A Helical Minibinder Against an Enterococcal PemK/MazF Toxin

The surface covered by the binder was a helical stretch of the target, together with a neighbouring strand and loops, in which hydrophobic side chains lay among polar and acidic ones. The target was an Enterococcus toxin of the PemK/MazF family, from a type II toxin-antitoxin system, and the binder was a helical protein of 90 residues.

Target sequence: MQIDKSYVSNRDYRKGEIFEVYFPDDGSFAKFSIKGNHPAVVIQDSSFPRKTVLVVPITGLLDKFGNEKDLIPTDIMLSQTESFLTKDSIMKCEQISVLSRNDLGKRLGMLSSELIFLLDIQLMSVLELQNTVDQIVESEIIKRYGESDEEQGDIA

Starting binder sequence: MRSIKEEVDEIIEFFDQLGIRSAFALQALQSGDVERLASYIRDRRRLEELLELYDRIKENYSDREVIRAFQEAYKRIPREFIEELRRLRR

The predicted pose of the binder on its target:
Amino acid sequence: MQIDKSYVSNRDYRKGEIFEVYFPDDGSFAKFSIKGNHPAVVIQDSSFPRKTVLVVPITGLLDKFGNEKDLIPTDIMLSQTESFLTKDSIMKCEQISVLSRNDLGKRLGMLSSELIFLLDIQLMSVLELQNTVDQIVESEIIKRYGESDEEQGDIA
Amino acid sequence: MRSIKEEVDEIIEFFDQLGIRSAFALQALQSGDVERLASYIRDRRRLEELLELYDRIKENYSDREVIRAFQEAYKRIPREFIEELRRLRR
Repeated sequence: MQIDKSYVSNRDYRKGEIFEVYFPDDGSFAKFSIKGNHPAVVIQDSSFPRKTVLVVPITGLLDKFGNEKDLIPTDIMLSQTESFLTKDSIMKCEQISVLSRNDLGKRLGMLSSELIFLLDIQLMSVLELQNTVDQIVESEIIKRYGESDEEQGDIA
Repeated sequence: MRSIKEEVDEIIEFFDQLGIRSAFALQALQSGDVERLASYIRDRRRLEELLELYDRIKENYSDREVIRAFQEAYKRIPREFIEELRRLRR
């Protein structure tokens, strides 16, 4: 057998990288989820061995009839240069998907740091983490300014 | 007539004047999460004023235009987030 660095087991990836991906249509109850060949953003690093990867799919802004798709507040719009695609697109941040590492195809590019920040805000919102993050921020305020005579605005 | 950028900037200034620097407050507004928004804005009159500002934006612009304008505002927040952390270190 040829020792091949299979396109799967040796692929390094970082959060914010965009790959071509196939999303299977297995007849599951997720009937509104993205299906088929779509770009996707990886939302975790490959810093330790695992067989799966979490992604957020990207889909075109227009449907097959040329109409604007319905948008929701957790969507992120991407220009062609931001996504490295041939058309304006939407990152569907609520559709966090698990894939085999083997399903990552061609690397297309990397989101800007500003877009990764926005992605993080949307992921935290989708996962309902705002209260926990606010508590962490409050804890840091107390740690660094506890017993201080200065109280300033919101700690969010 | 005012641009959508100017209207979104008014919302950002509204939060800034209230001392609210959290991106979650802005996200709560976009999501219609009034309960979460009220946790940041305790003054009911100010909250109602903000919701009216946002309602006017949604009445005058498409969802696409609104989301894009708020995205541009979010891109500026990394600088604002660092500034918030500096306030915490004071």

All structures and changes in binding described here were computed, and none was measured in the laboratory. Each mutant was made from the best design so far, called the template, and compared with it. Mutations were always in the binder.

1. With glycine in place of Arg36, the binder was predicted to hold the target more loosely. The arginine, in the third helix, had rested against target Gln130 and hydrogen-bonded to Asn131. Glycine has no side chain to do either and tends to destabilize helices, but the mutant could not be placed reliably enough to tell which loss mattered.

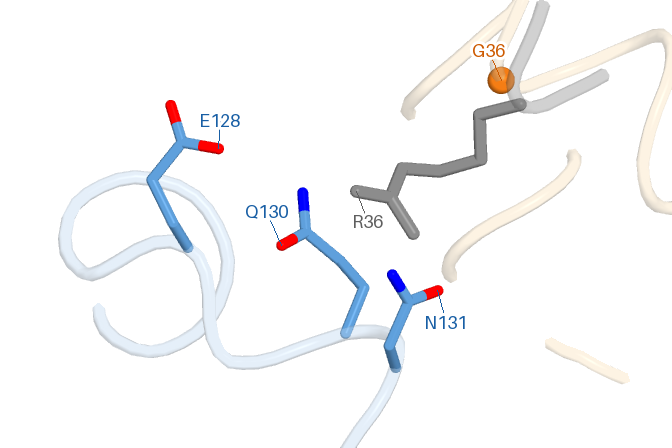
Glycine in place of Arg36 near target Glu128, Gln130 and Asn131, with the old side chain gray, the new one orange and target residues blue. Dashes in these pictures mark polar contacts in a single prediction; some don't hold up in repeat predictions, and the text doesn't count them.

2. Histidine in place of Arg68 gave a mutant whose computed binding matched the template's. Both side chains, projecting from the fifth helix, only grazed target Met77, so there was apparently little to lose.

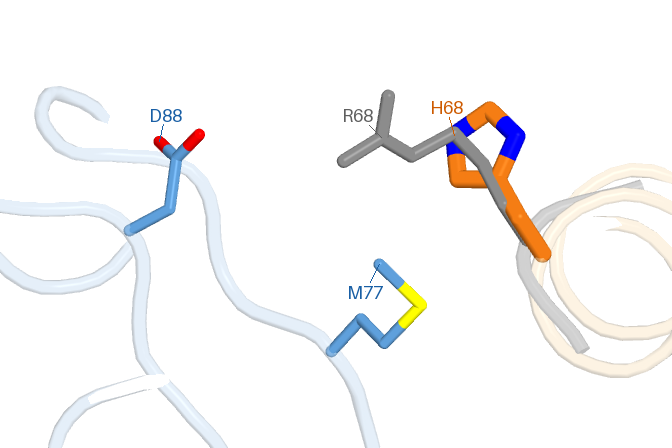
Histidine in place of Arg68, with target Met77 and Asp88.

3. Aspartate in place of Ile20 came out level with the template in the prediction. Neither residue at this second-helix position made lasting contact with the target, but the binder shifted. Its Arg21 gained a salt bridge to target Asp134 and its Gln27 a hydrogen bond to Ser125, while its Lys75 and Ile77 left target Leu115 and Phe117, respectively. The gains and losses may have cancelled.

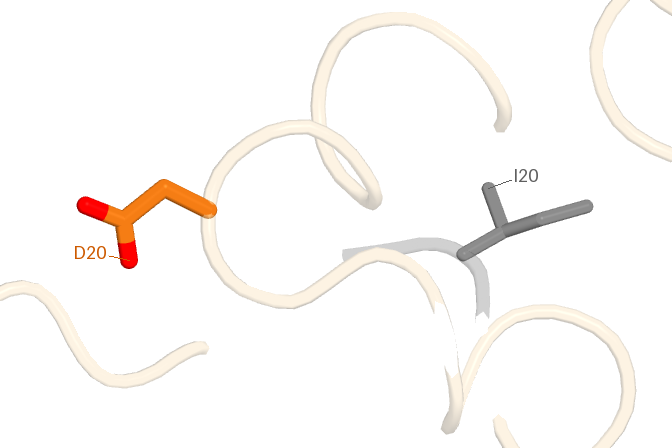
Aspartate in place of Ile20, with the old binder laid onto the new pose and no target residue close enough to draw.

4. Lysine in place of Ile67 improved the predicted affinity. The isoleucine, in the fifth helix, had packed against target Leu71 and Met77. Lysine kept this packing and added hydrogen bonds to the backbone of target Ile72, Pro73 and Asp75. The gain probably reflected its two-part structure, a hydrocarbon stem that can lie on nonpolar residues and an ammonium tip that can donate to loop carbonyls. This mutant became the template.

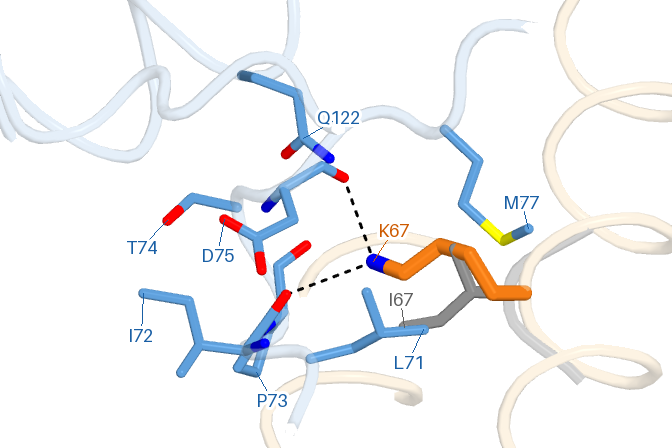
Lysine in place of Ile67, with target Leu71, Ile72, Pro73, Asp75 and Met77.

5. In terms of modelled binding, arginine in place of Ser39 left the binder on a par with the template. The serine, in the third helix, had no persistent partner, whereas arginine reached target Asn131 with a hydrogen bond. Such a bond may barely repay the cost of displacing water and immobilizing a long side chain.

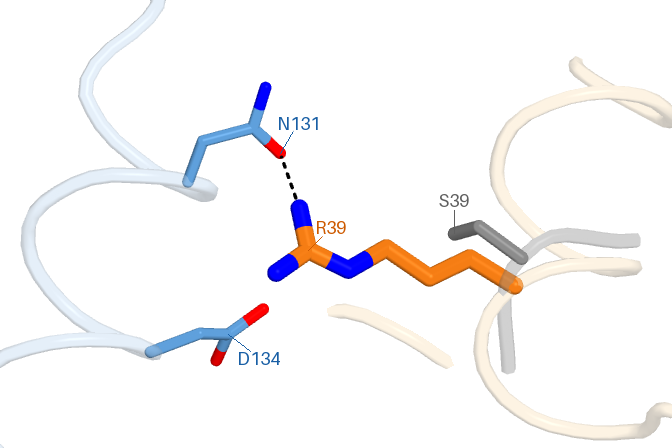
Arginine in place of Ser39, with target Asn131 and Asp134.

6. With tyrosine in place of Ile82, the binder was expected to bind about as before. Neither side chain engaged the target steadily from this position in the fifth helix. Binder Lys75 lost its packing on target Leu115 without evident penalty.

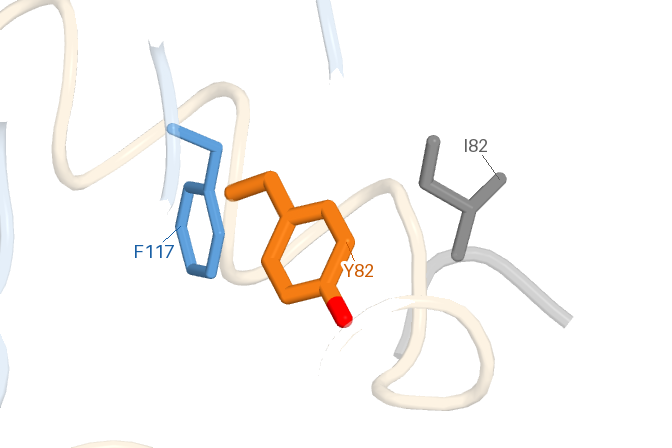
Tyrosine in place of Ile82 near target Phe117, with the old binder laid onto the new pose.

7. Isoleucine in place of Arg36 gave weaker computed binding than the template. Here the arginine had formed a salt bridge with target Glu128, besides contacting Gln130 and Asn131, while isoleucine merely brushed Gln130. Taken with the glycine mutant, this suggested that the site needed length and a charged, hydrogen-bonding tip.

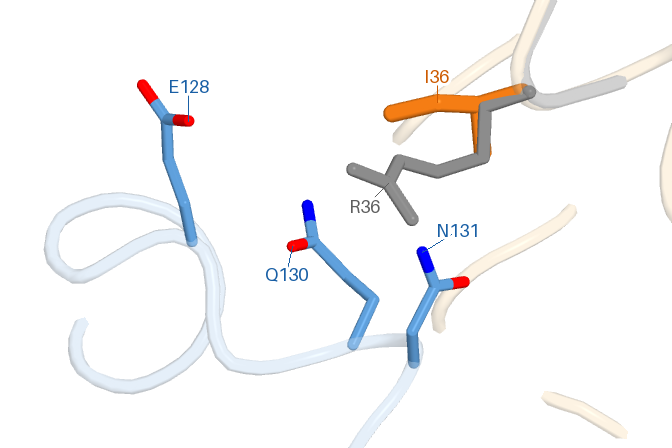
Isoleucine in place of Arg36, with target Glu128, Gln130 and Asn131.

8. Glutamate in place of Arg68 was predicted to come out even with the template. The arginine's salt bridge to target Glu82, present in this template, gave way to packing on Met77. Binder Ser22 gained a hydrogen bond to target Asp134, and binder Arg64 lost its packing on target Glu68. Since both histidine and a reversed charge were tolerated, position 68 seemed to contribute little.

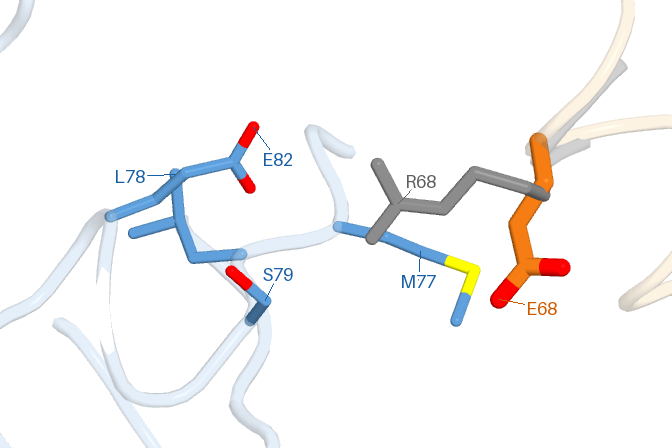
Glutamate in place of Arg68, with target Met77, Leu78, Ser79 and Glu82.

9. Lysine in place of Ile82 raised the predicted affinity. Like the isoleucine, it made no steady contact with the target, so the contacts did not explain the result. The mutation was carried forward, giving a template with Lys67 and Lys82.

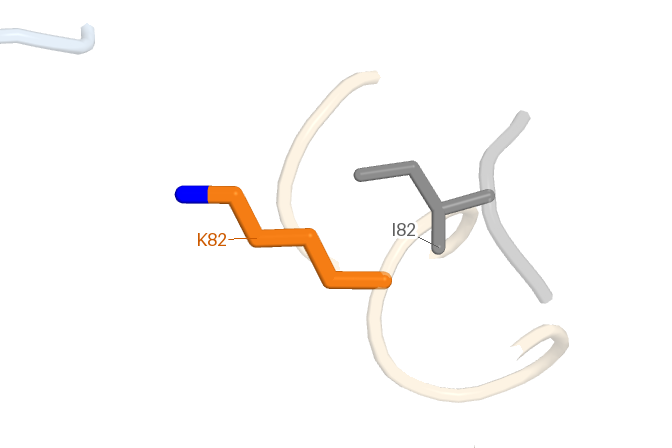
Lysine in place of Ile82, with no target residue close enough to draw.

10. Arginine in place of Ile77 made the binder neither better nor worse in computed binding. The isoleucine, in the fifth helix, had lain against target Phe117, and arginine gave up that contact. Binder Phe81 took over on the ring, perhaps compensating. Binder Ser22 and Phe24 also gained contact with target Asp134, while binder Ala23 left target Ile121.

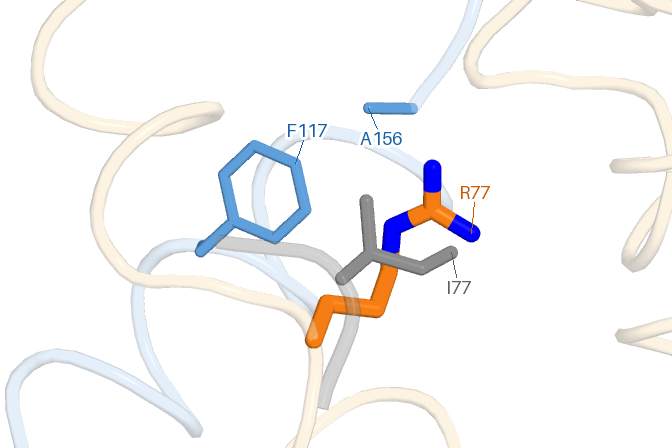
Arginine in place of Ile77, with target Phe117 and Ala156.

11. Once phenylalanine stood in place of Tyr40, the binder was predicted to bind less tightly. The tyrosine, in the third helix, had hydrogen-bonded to target Asp134, which phenylalanine scarcely touched. Because the two residues differ only by a hydroxyl, the comparison pointed to that group's bond with the carboxylate as the useful feature.

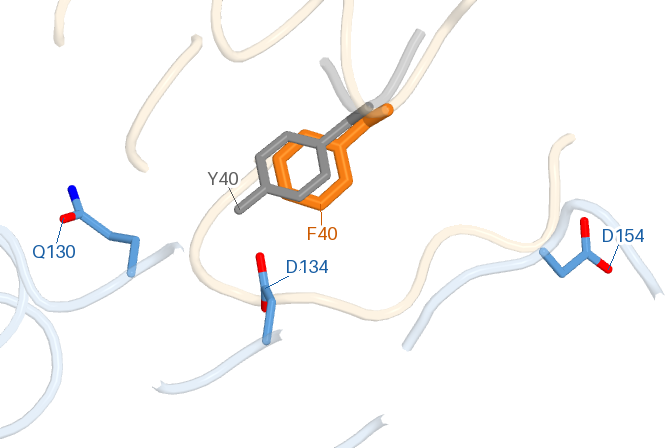
Phenylalanine in place of Tyr40, with target Gln130, Asp134 and Asp154.

12. Alanine in place of Pro78 gave tighter modelled binding than the template. Both residues packed on target Phe117, but in the mutant, binder Ile20 and Ala23 also met that ring, and binder Arg21 formed a salt bridge with target Asp134. Proline constrains the backbone and lacks an amide hydrogen, so removing it from the fifth helix may have let the second helix settle closer to the target. Ala78 joined the two lysines in the template.

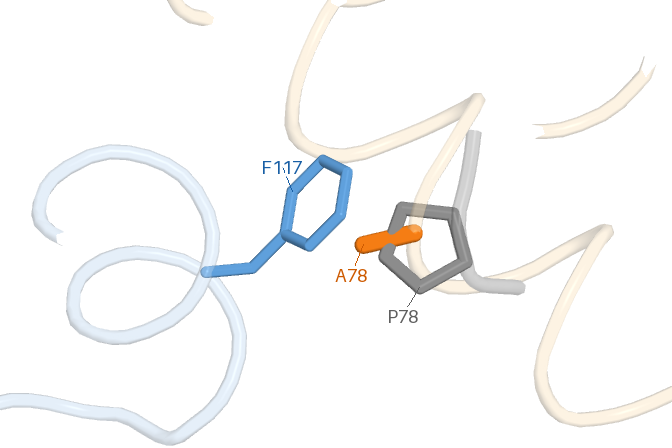
Alanine in place of Pro78, with target Phe117.

13. Aspartate in place of Gln27 fell behind the template in the prediction. From the second helix, the glutamine had packed on target Ile121 and Ser125 and hydrogen-bonded to Gln122 and Ser125. Aspartate bonded to Ser125 and Gln130 but lost Ile121 and Gln122. A carboxylate cannot donate hydrogen bonds and is costly to shield from water, either of which might have contributed.

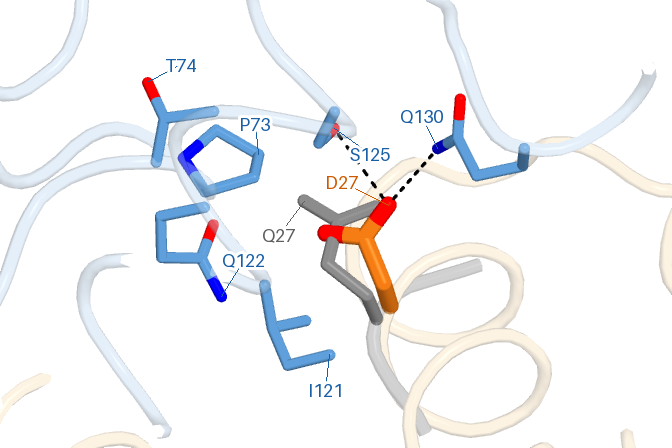
Aspartate in place of Gln27, with target Ile121, Gln122, Ser125 and Gln130.

14. Histidine in place of Gln27 weakened the predicted affinity greatly. Of the glutamine's contacts, only packing on target Ser125 survived. Elsewhere, binder Ile77 left target Phe117, and binder Lys67 gained packing on Asp75. The rigid ring presumably could not present its nitrogens where the amide had made its hydrogen bonds.

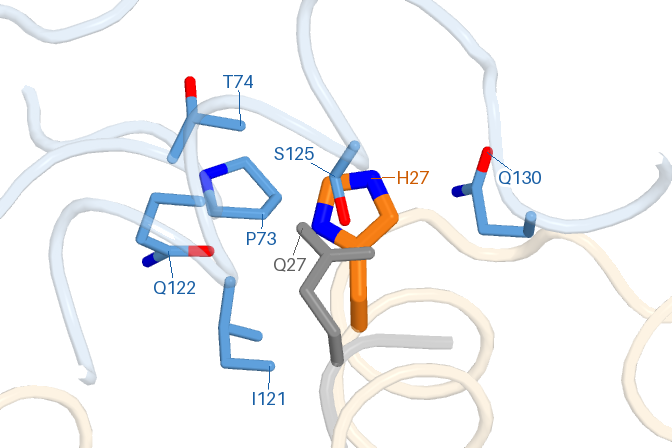
Histidine in place of Gln27, with target Ile121, Gln122 and Ser125.

15. As to computed binding, tyrosine in place of Lys82 was equivalent to the template. Unlike the lysine, it packed on target Ser113 and Phe117, but binder Arg79 lost a salt bridge to target Glu114, and the effects may have balanced. Tyrosine had now matched both isoleucine and lysine in different templates, leaving no clear chemical preference at this position. Lys82 was retained.

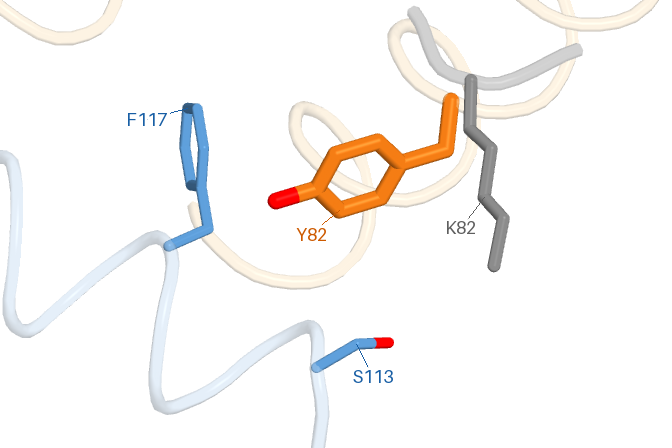
Tyrosine in place of Lys82, with target Ser113 and Phe117.

16. With isoleucine in place of Gln71, the binder was predicted to bind far more loosely. The glutamine, in the fifth helix, had packed on target Ile76, Met77 and Leu118 and hydrogen-bonded to the Met77 backbone. Isoleucine touched target Leu71 and Met77 but could not make that bond. The binder shifted and, despite some new contacts, its Ala23, Gln27 and Arg64 lost packing on target Phe117, Ile121 and Leu61, respectively. The glutamine had probably anchored the helix to the target's strand.

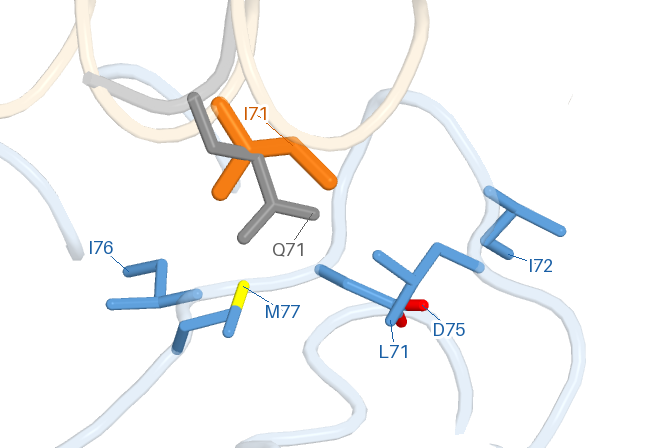
Isoleucine in place of Gln71 near target Leu71, Ile76 and Met77, with the old binder laid onto the new pose.

17. Methionine in place of Gln30 gave a mutant with weaker predicted binding. Both residues, in the second helix, only skimmed target Pro73, and binder Lys67 gained packing on target Asp75. These contacts offered no explanation for the decline.

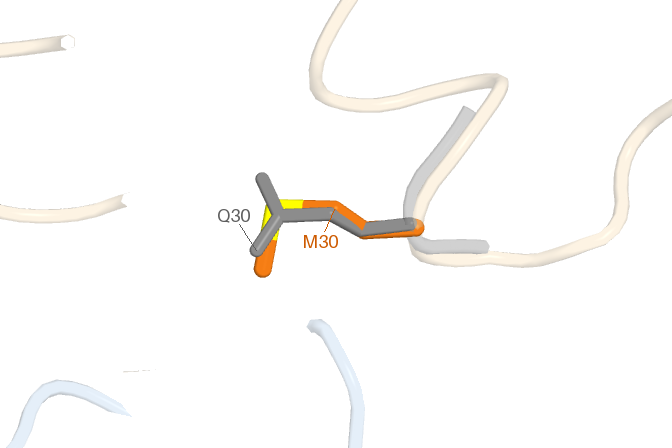
Methionine in place of Gln30, with no target residue close enough to draw.

18. Asparagine in place of Gln27 was computed to be level with the template. Although shorter, it kept the packing on target Ile121 and the hydrogen bonds to Gln122 and Ser125, and added a bond to Gln130. Set beside aspartate and histidine, this suggested that a neutral amide mattered more than exact length. Gln27 stayed.

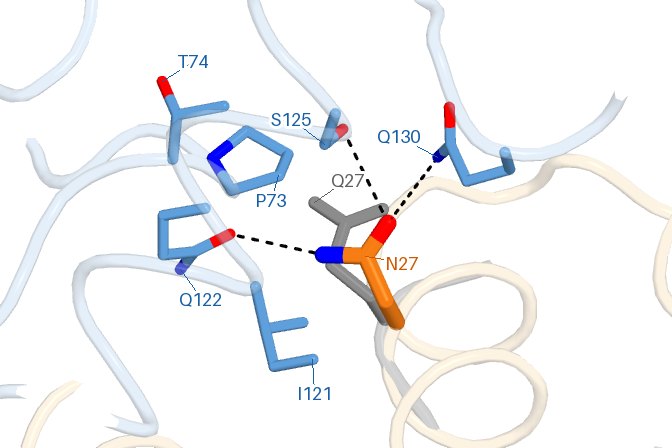
Asparagine in place of Gln27, with target Ile121, Gln122, Ser125 and Gln130.

The best design overall was mutant 12, with lysine in place of Ile67, alanine in place of Pro78 and lysine in place of Ile82. It was predicted to bind far better than the starting design, and its interface was modelled with confidence.

Final binder sequence: MRSIKEEVDEIIEFFDQLGIRSAFALQALQSGDVERLASYIRDRRRLEELLELYDRIKENYSDREVKRAFQEAYKRIAREFKEELRRLRR

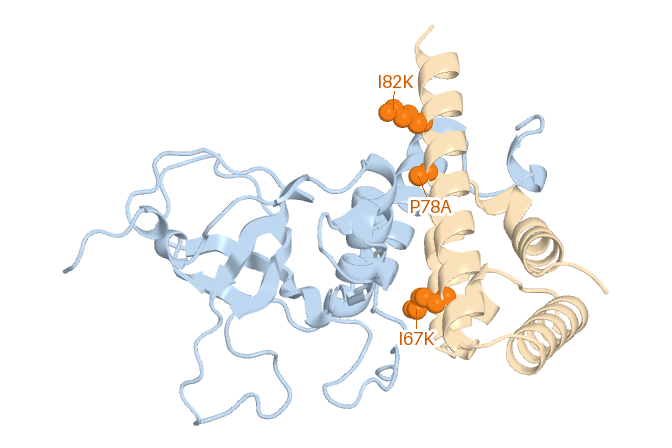
The final complex, with the target pale blue, the binder pale orange and the side chains that differ from the start shown as orange spheres.

For this target, the predictions favored well-placed hydrogen-bonding groups around a hydrophobic patch. The binder was best served by glutamine at 71 and lysine at 67, which combined packing with bonds to the backbone of the target's strand and loop. It also called for a neutral amide at 27, facing target Gln122 and Ser125, arginine at 36, facing Glu128, Gln130 and Asn131, and the tyrosine hydroxyl at 40, facing Asp134. Alanine was preferred to proline at 78, beside target Phe117, and lysine to isoleucine at 82 for no evident reason. Binder Ala23, Phe24 and Tyr74 covered the target's hydrophobic residues, and Arg21, Arg64, Lys75 and Arg79 paired with its acids, although none of these was mutated.

Binder positions 20, 39, 68 and 77 tolerated the substitutions tried. The predictions argued against aspartate or histidine at 27, glycine at 36 and methionine at 30, and against exchanging the polar side chains at 36, 40 and 71 for purely hydrophobic ones.